# Mutating an antibody Fv against a Bradyrhizobium DUF6894 protein

The starting design was an antibody Fv whose heavy-chain loops lay across the helical and strand surfaces of its target, a DUF6894 family protein from an unclassified Bradyrhizobium. All structures and binding effects described here were computed, and none was measured in a laboratory.

Target sequence: MPRYVFRIRQGTYSSDVHVDLADHDAAWHEGAKVCSDLIRDVVEDLKDSPEWRLEVSDEADEPLYLFRLTAETFKKE

Starting design: VH: QVQLVQSGAEMKKPGSSVKVSCKASGGTFKLSIIDWVRQAPGQGLEWMGGIHVLFNVAKYAEKFQGRLTITADRATNTAYMELSSLRFEDTAIYYCARIHFDSKKQIDGFYWGQGTLVTVSS VL: DIVMTQSPLSLPVTPGEPASISCRSNQSLVDSAGRNLLNWYLQRPGQSPQVLIYFASNRYPGVPDRFSGSGSGTDFTLKISRVEAEDVGVYYCMQDLDMTGTFGPGTKVDIK

The predicted pose of the binder on its target:
Amino acid sequence: MPRYVFRIRQGTYSSDVHVDLADHDAAWHEGAKVCSDLIRDVVEDLKDSPEWRLEVSDEADEPLYLFRLTAETFKKE
Amino acid sequence: QVQLVQSGAEMKKPGSSVKVSCKASGGTFKLSIIDWVRQAPGQGLEWMGGIHVLFNVAKYAEKFQGRLTITADRATNTAYMELSSLRFEDTAIYYCARIHFDSKKQIDGFYWGQGTLVTVSS
Amino acid sequence: DIVMTQSPLSLPVTPGEPASISCRSNQSLVDSAGRNLLNWYLQRPGQSPQVLIYFASNRYPGVPDRFSGSGSGTDFTLKISRVEAEDVGVYYCMQDLDMTGTFGPGTKVDIK
């Protein structure tokens, strides 16, 4: 089975996980599942850490997918 | 308050299997890495393996490869280990634990279950 | 596999005096973010282990400030500035690379 690297980043949080999956399509679906599973927790942290990223790469470290959730605060003039 | 509560003591015969449960409460189980660590009588701590619940990826110490299976059930916030082909030297206290740093849980992050005594005797 | 060693394996102490425990790994424990993935645990008699120090030098909340950790790469030290009776037990270092957990053999701290 091909190996993929899932890299999660938010603020100081960093996690790299190697996962064996059938193909690129399976890797995309796993990334989407991770986003869905984490959405509530990620949203609560976005005020202080305004970008959450999940990067999916193949074993050669070629980027395949990026899942990103961001929040912006607009200041009044 | 985060707790890891394990199933009760087991008496097993050589060649059989044991399955120990570890129920997490008061935390974010799906973000956890749950490890299994055993301690034979008079011995130190021995890491057996662990599972990254979010990715459903388990890793095993080479010594246990082939006879240890670690799983997680996110619906019940419960991790399991199953050790097959039990031997007398598998007599130990088995702990589940959160022993890895996670920055989102830095203050909440490190917990050990109460331990489960597994005795292998004929 | 990463191999962890500790020195000494037995450490008799007098209450009020300092204690020092060494931990070594056969590989660097520095991650891609520059953090030293080395934790210290205490197992008191009859109890489950508990964390004292994470990332080599950070005291876990609630751990008394007489406990301190230092070191980097492959060499780490846990110090107790003034040993108290409640500090008796077995101290373990543990590496935390790649979501594995390898414990050192433990250092038994006892009152003389």

Residues are numbered sequentially along each chain, not by an antibody numbering scheme. In CDR-H2, heavy-chain Phe55 lay against target Phe6, Ile8, Val17 and Val34, flanked by Leu54, His52 and Val57 on nearby nonpolar surface. Heavy-chain Lys30 and the framework residue Arg74 formed salt bridges with the target's helical Asp41 and Asp37, respectively. From CDR-H3, Asp102 rested on target Tyr13, while Lys104 reached target Gln10 and Asp45.

## Variant 1: Light-chain M99I

Predicted binding was unchanged by light-chain M99I. Neither methionine nor the shorter, branched isoleucine kept a steady contact with the target from this CDR-L3 position, which probably explains why the exchange mattered so little. The starting design remained the parent sequence, the best so far and the basis for the next variant.

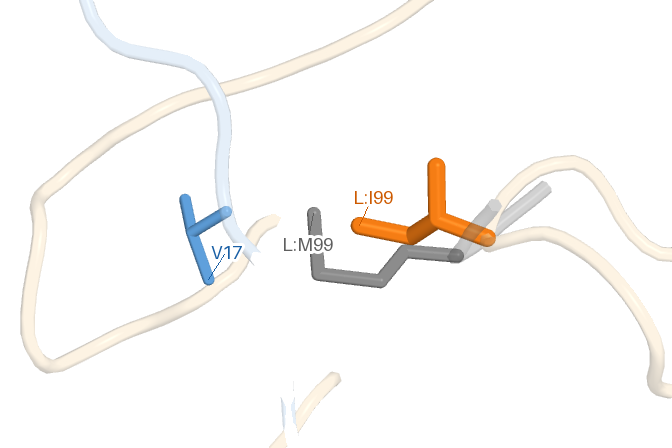
Light-chain M99I near target Val17, with the old side chain in gray, the new one in orange and target residues in blue. Each close-up shows one of several predicted models, with close polar atoms joined by dashes; the text goes by what most predictions agree on, which may be fewer bonds.

## Variant 2: Heavy-chain K30N/L31F

With heavy-chain K30N/L31F in CDR-H1, predicted affinity fell. Lys30 had paired with target Asp41 and hydrogen-bonded to the backbone of Asp37, while Leu31 had rested on target Leu38. The variant could not be placed reliably on the target. Asparagine lacks lysine's charge and reach, and phenylalanine needs more room than leucine, so either mutation could have been responsible. Neither was kept.

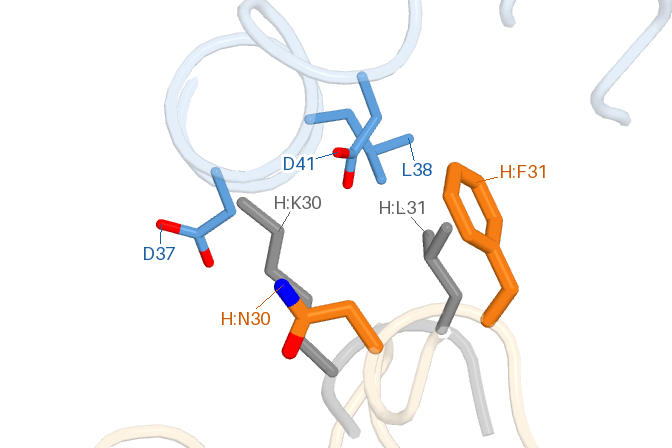
Heavy-chain K30N/L31F with target Asp37, Leu38 and Asp41.

## Variant 3: Heavy-chain F55Y/V57N

The CDR-H2 pair F55Y/V57N gave a poorer predicted binder and was discarded. Heavy-chain Phe55 had occupied the hydrophobic patch between the target's strands and helix, with Val57 beside it on target Val19. The variant's own contacts were uncertain. Both mutations brought polar groups to nonpolar surface, where they may have given up water without finding hydrogen-bond partners.

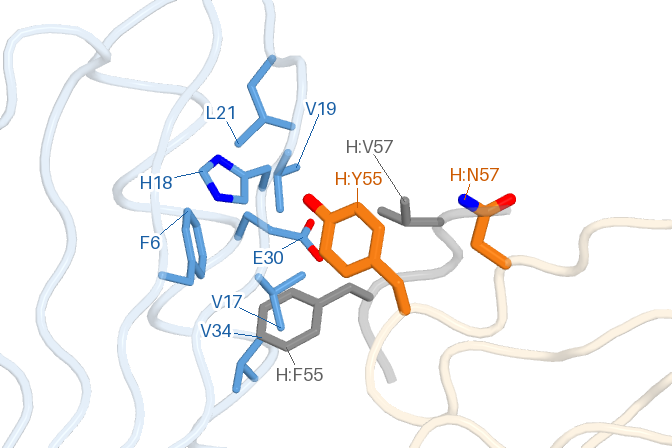
Heavy-chain F55Y/V57N with target residues including Phe6, Val17, Val19 and Val34.

## Variant 4: Heavy-chain F55I

Heavy-chain F55I left predicted binding about the same. Isoleucine still touched target Val17 and Val34 but no longer reached Phe6 or Ile8. Elsewhere, heavy-chain Lys30 lost its bonds to target Asp37 and Asp41, while heavy-chain Ser103 gained hydrogen bonds to the backbone of target Thr12 and Ser14. These gains may have offset the losses. An aromatic ring was apparently not essential here, but the parent sequence kept Phe55.

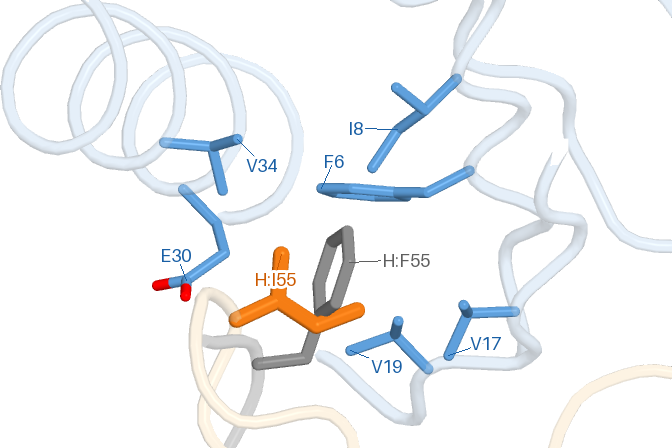
Heavy-chain F55I with target residues including Phe6, Ile8, Val17 and Val34.

## Variant 5: Heavy-chain L54I/F55Y/K104N

Predicted binding was reduced by heavy-chain L54I/F55Y/K104N. In the parent sequence, Leu54 had covered target Val34 and Leu38 next to Phe55, and Lys104 had made a hydrogen bond to target Gln10 and a salt bridge with Asp45. No dependable model of the complex emerged. The mutations reshaped one hydrophobic side chain, added a hydroxyl to another and removed a positive charge, and their effects could not be separated. All were dropped.

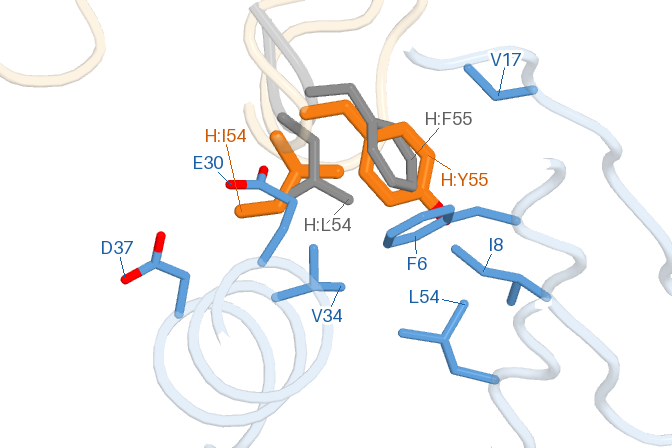
The heavy-chain L54I/F55Y mutations with target residues including Phe6, Ile8, Val17 and Val34.

## Variant 6: Heavy-chain F55Y

On its own, heavy-chain F55Y lowered predicted affinity, and it was not retained. Tyrosine differs from phenylalanine only by a hydroxyl at the tip of the ring. Although its position could not be established, that hydroxyl plausibly fitted poorly among target Phe6, Ile8, Val17 and Val34, whose side chains cannot hydrogen-bond. This mutation could therefore have accounted for the losses in variants 3 and 5, without showing that its companions were harmless.

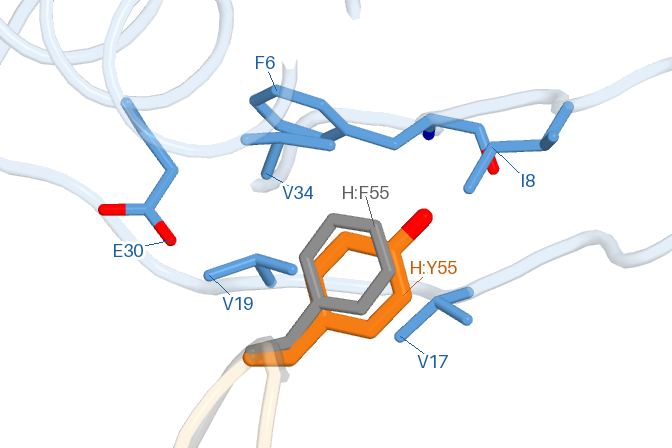
Heavy-chain F55Y laid onto the pose of the parent sequence, with target residues including Phe6, Ile8, Val17 and Val34.

## Variant 7: Heavy-chain L31G

Heavy-chain L31G made a poorer predicted binder. Leu31 had met target Leu38 on the helix, and without it the Fv had no well-defined placement. Glycine offers no side chain to bury and makes a backbone more flexible, so lost hydrophobic contact, a looser CDR-H1 or both may have contributed. Leucine stayed.

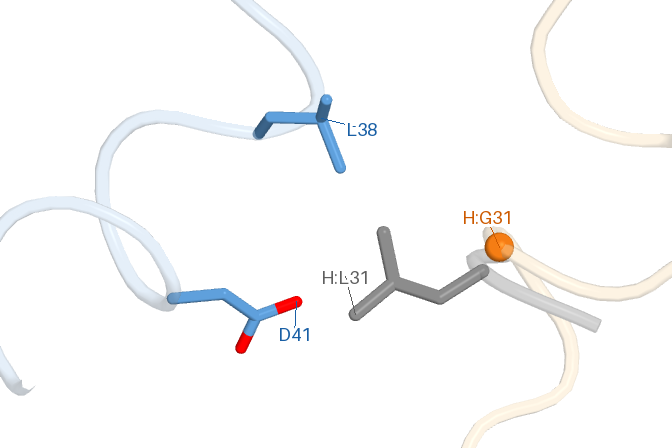
Heavy-chain L31G with target Leu38 and Asp41.

## Variant 8: Heavy-chain T28N and light-chain L37R

Predicted affinity rose when heavy-chain T28N was combined with light-chain L37R. In CDR-H1, Thr28 had made no lasting contact, whereas Asn28 hydrogen-bonded to target Asp41. An asparagine amide extends farther than a threonine hydroxyl and is a good donor to a carboxylate. Light-chain position 37, in CDR-L1, had no stable contact as either leucine or arginine. The new bond offered a plausible explanation, although neither mutation was tested alone. This variant became the parent sequence.

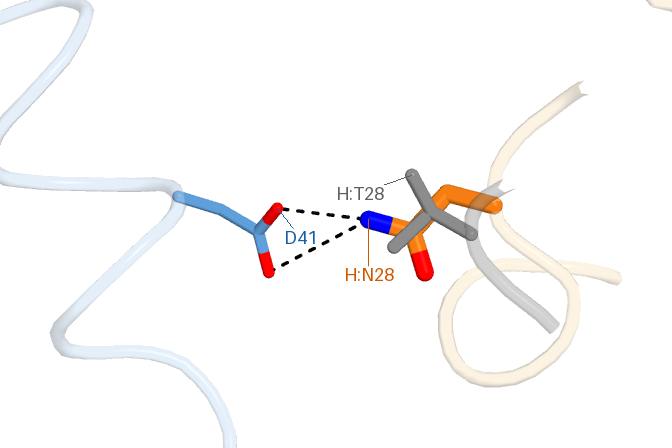
Heavy-chain T28N with target Asp41.

## Variant 9: Heavy-chain L54K

Heavy-chain L54K caused a large fall in predicted affinity and was rejected. In the current parent sequence, Leu54 lay against target Asp37 and Leu38. The nearby aspartate might seem a natural partner for lysine, but no convincing bound arrangement was found. A likely reading is that the position needed close nonpolar packing against the helix, which a flexible, charged side chain could not supply.

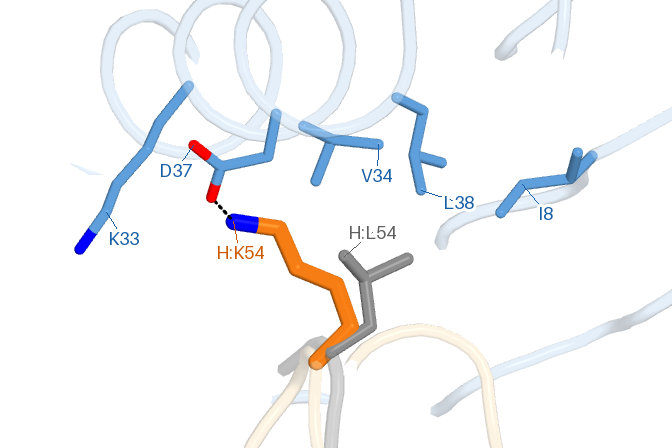
Heavy-chain L54K with target Ile8, Lys33, Val34, Asp37 and Leu38.

## Variant 10: Heavy-chain K30V/F55D

Predicted binding was greatly reduced with heavy-chain K30V/F55D. Valine could not reproduce the salt bridge from Lys30 to target Asp41 or its side-chain hydrogen bond to the Asp37 backbone. Aspartate replaced the ring that had contacted target Phe6, Ile8, Val17, Val19 and Val34, and burying a charge among such residues is usually costly. The variant's placement was unresolved and the blame could not be divided. The parent sequence stood.

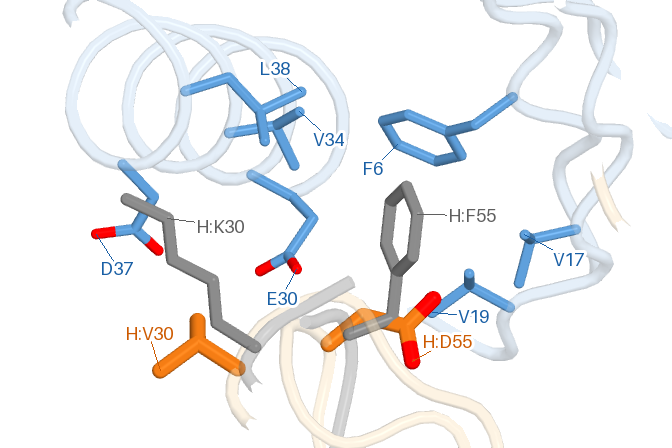
Heavy-chain K30V/F55D laid onto the pose of the parent sequence, with target residues including Phe6, Val17, Val34 and Asp37.

## Variant 11: Heavy-chain L54I/F55Y/K105R

Heavy-chain L54I/F55Y/K105R yielded a much poorer predicted binder, with no trustworthy pose. Lys105 in CDR-H3 had only grazed target Asp45, and arginine preserved its charge. Suspicion fell more naturally on the hydrophobic pair in CDR-H2, since F55Y had already been unfavorable alone and isoleucine branches closer to the backbone than leucine. The separate effects of L54I and K105R remained unknown, and nothing was carried forward.

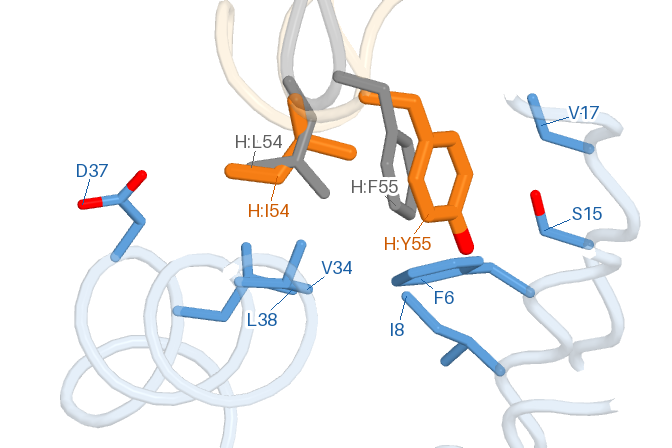
The heavy-chain L54I/F55Y mutations with target residues including Phe6, Val17, Val34, Asp37 and Leu38.

## Variant 12: Heavy-chain F55L

Predicted affinity fell with heavy-chain F55L, so phenylalanine was retained. Leucine is nonpolar but smaller, and may have covered the patch around target Phe6, Ile8 and Val17 less well. Size alone was no explanation, however, because its isomer isoleucine had been tolerated in an earlier parent sequence. Exact shape or sequence context may have mattered, but the modelled complex was too uncertain for contacts to settle the question.

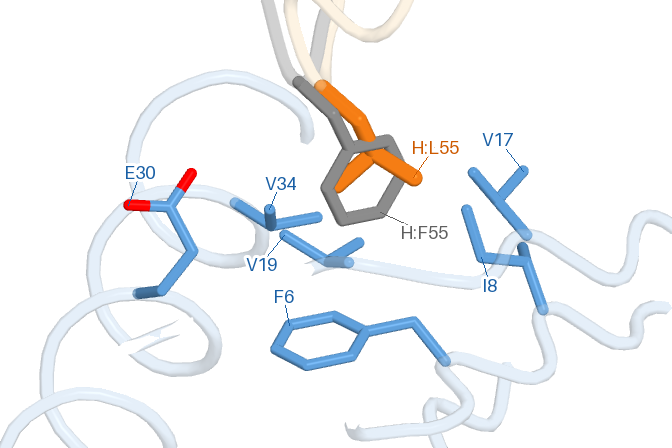
Heavy-chain F55L with target residues including Phe6, Ile8, Val17, Val19 and Val34.

## Variant 13: Heavy-chain L54F/S103N

The heavy-chain pair L54F/S103N sharply reduced predicted binding and was set aside. Leu54 had sat against target Asp37 and Leu38, whereas Ser103 in CDR-H3 had merely brushed target Tyr13. The variant's contacts could not be assigned. A rigid ring may have crowded the helix, although an effect of asparagine on CDR-H3 could not be excluded.

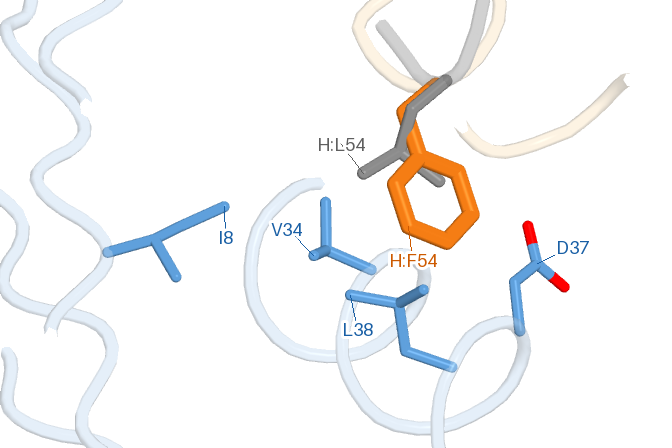
Heavy-chain L54F with target Ile8, Val34, Asp37 and Leu38.

## Variant 14: Heavy-chain I99E/D108Y/F110Y

With heavy-chain I99E/D108Y/F110Y in CDR-H3, predicted binding was greatly improved. None of the original residues had engaged the target steadily, and neither did Glu99 or Tyr110. Tyr108, however, lay against target Tyr13 and hydrogen-bonded to the backbone of Ser14. Tyrosine suits such a site because its ring can pack against another ring while its hydroxyl finds a polar partner.

The Fv also shifted on the target. Heavy-chain Leu31 gained contact with target Trp52, and heavy-chain Asn28 and Lys30 packed against Asp41, although Asn28 lost its hydrogen bond. Heavy-chain Leu54 drew away from target Asp37, as did Phe55 from target Ile8. Tyr108 was the most visible candidate for the gain, but its companions may have helped by reshaping the loop. All three entered the parent sequence.

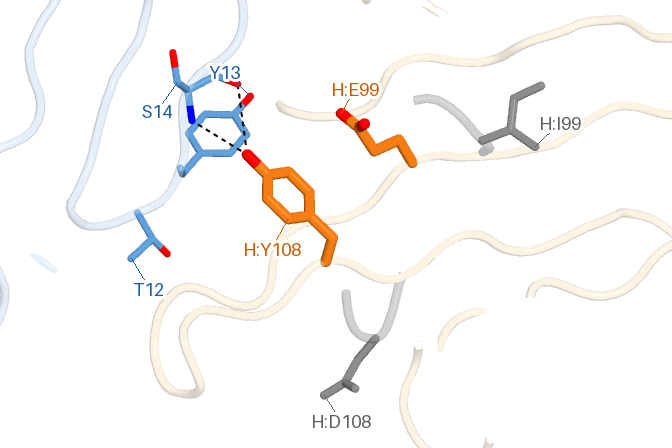
The heavy-chain I99E/D108Y mutations with target Thr12, Tyr13 and Ser14, with the old binder laid onto the new pose.

## Variant 15: Heavy-chain K30Y/F55I

Heavy-chain K30Y/F55I lowered predicted affinity. Tyr30 lay over target Leu38, Asp41 and Val42, but the lysine's salt bridge and backbone hydrogen bond were gone. Ile55 kept target Val17 and Val34 and gained Ile8, while losing Phe6 and the target's own Leu54. Heavy-chain Leu31, Leu54 and Val57 picked up contacts, and Asn28 stopped packing against target Asp41.

Because F55I had been neutral earlier, the added packing may have failed to repay the loss of lysine's polar bonds. That inference was tentative, since the pose had since shifted and variant 4 had lost the same bonds without a net penalty. Neither mutation was adopted.

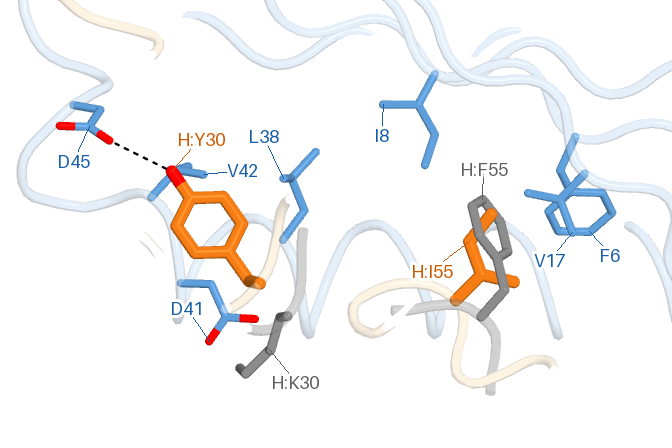
Heavy-chain K30Y/F55I with target residues including Phe6, Ile8, Val17, Leu38, Asp41 and Val42.

## Variant 16: Light-chain Y60L

Light-chain Y60L produced a better predicted binder and was kept. Neither side chain at this CDR-L2 position held a contact with the target. In the heavy chain, Asn28 recovered its hydrogen bond to target Asp41, Phe55 regained target Ile8, and Phe101 met target Thr12, while Ser103 lost a hydrogen bond to target Asp45. The effect was presumably indirect, and the contacts did not reveal how it arose.

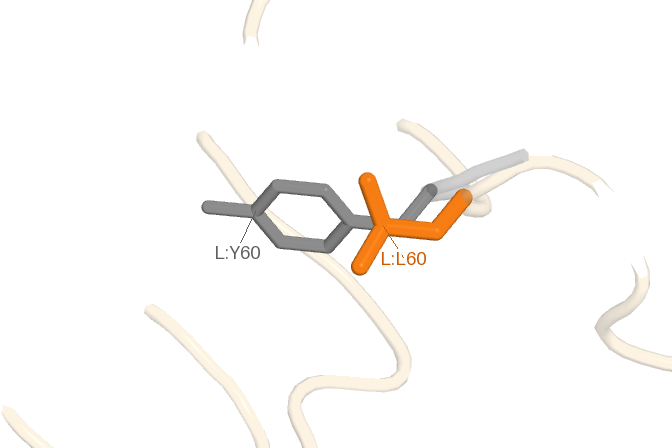
Light-chain Y60L, with no target residue close enough to be drawn.

## The final design and the target's preferences

The best design was variant 16, which carried heavy-chain T28N/I99E/D108Y/F110Y and light-chain L37R/Y60L. It was a far better predicted binder than the starting design, and its interface was modelled with confidence.

Final design: VH: QVQLVQSGAEMKKPGSSVKVSCKASGGNFKLSIIDWVRQAPGQGLEWMGGIHVLFNVAKYAEKFQGRLTITADRATNTAYMELSSLRFEDTAIYYCAREHFDSKKQIYGYYWGQGTLVTVSS VL: DIVMTQSPLSLPVTPGEPASISCRSNQSLVDSAGRNRLNWYLQRPGQSPQVLIYFASNRLPGVPDRFSGSGSGTDFTLKISRVEAEDVGVYYCMQDLDMTGTFGPGTKVDIK

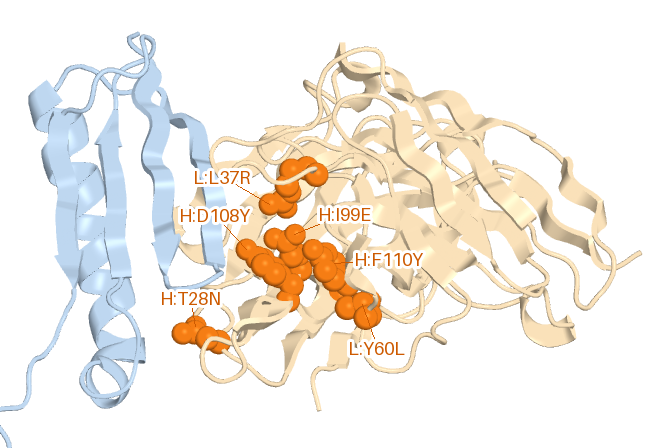
The whole final complex, with the target in pale blue, the binder in pale orange and side chains that differ from the start as orange spheres.

The predictions favored a closely fitted hydrophobic center. Heavy-chain Phe55 covered target Phe6, Ile8, Val17, Val34 and Leu54, and only isoleucine substituted for it without a net loss. Leucine was preferred at heavy-chain position 54, against target Val34 and Leu38, and at position 31, finally against target Trp52.

Along the acidic helix, the models favored positive charges and hydrogen-bond donors: heavy-chain Lys30 and Asn28 at target Asp41, and Arg74 at Asp37. Around target Thr12, Tyr13 and Ser14, the favored design offered aromatic rings and polar partners through heavy-chain Phe101, Gln106 and Tyr108. Light-chain Ser32 and Arg35 added hydrogen bonds to the target's strands. Of these residues, Arg74, Phe101, Gln106, Ser32 and Arg35 were never varied.

The predictions argued against tyrosine or leucine at heavy-chain position 55, lysine at 54 and glycine at 31. Less certainly, because these mutations came only in combinations, they disfavored aspartate at 55, isoleucine or phenylalanine at 54, and removing the charge at 30. Overall, they favored preserving the nonpolar center and its neighboring salt bridges while adding hydrogen bonds and aromatic contact around the edges.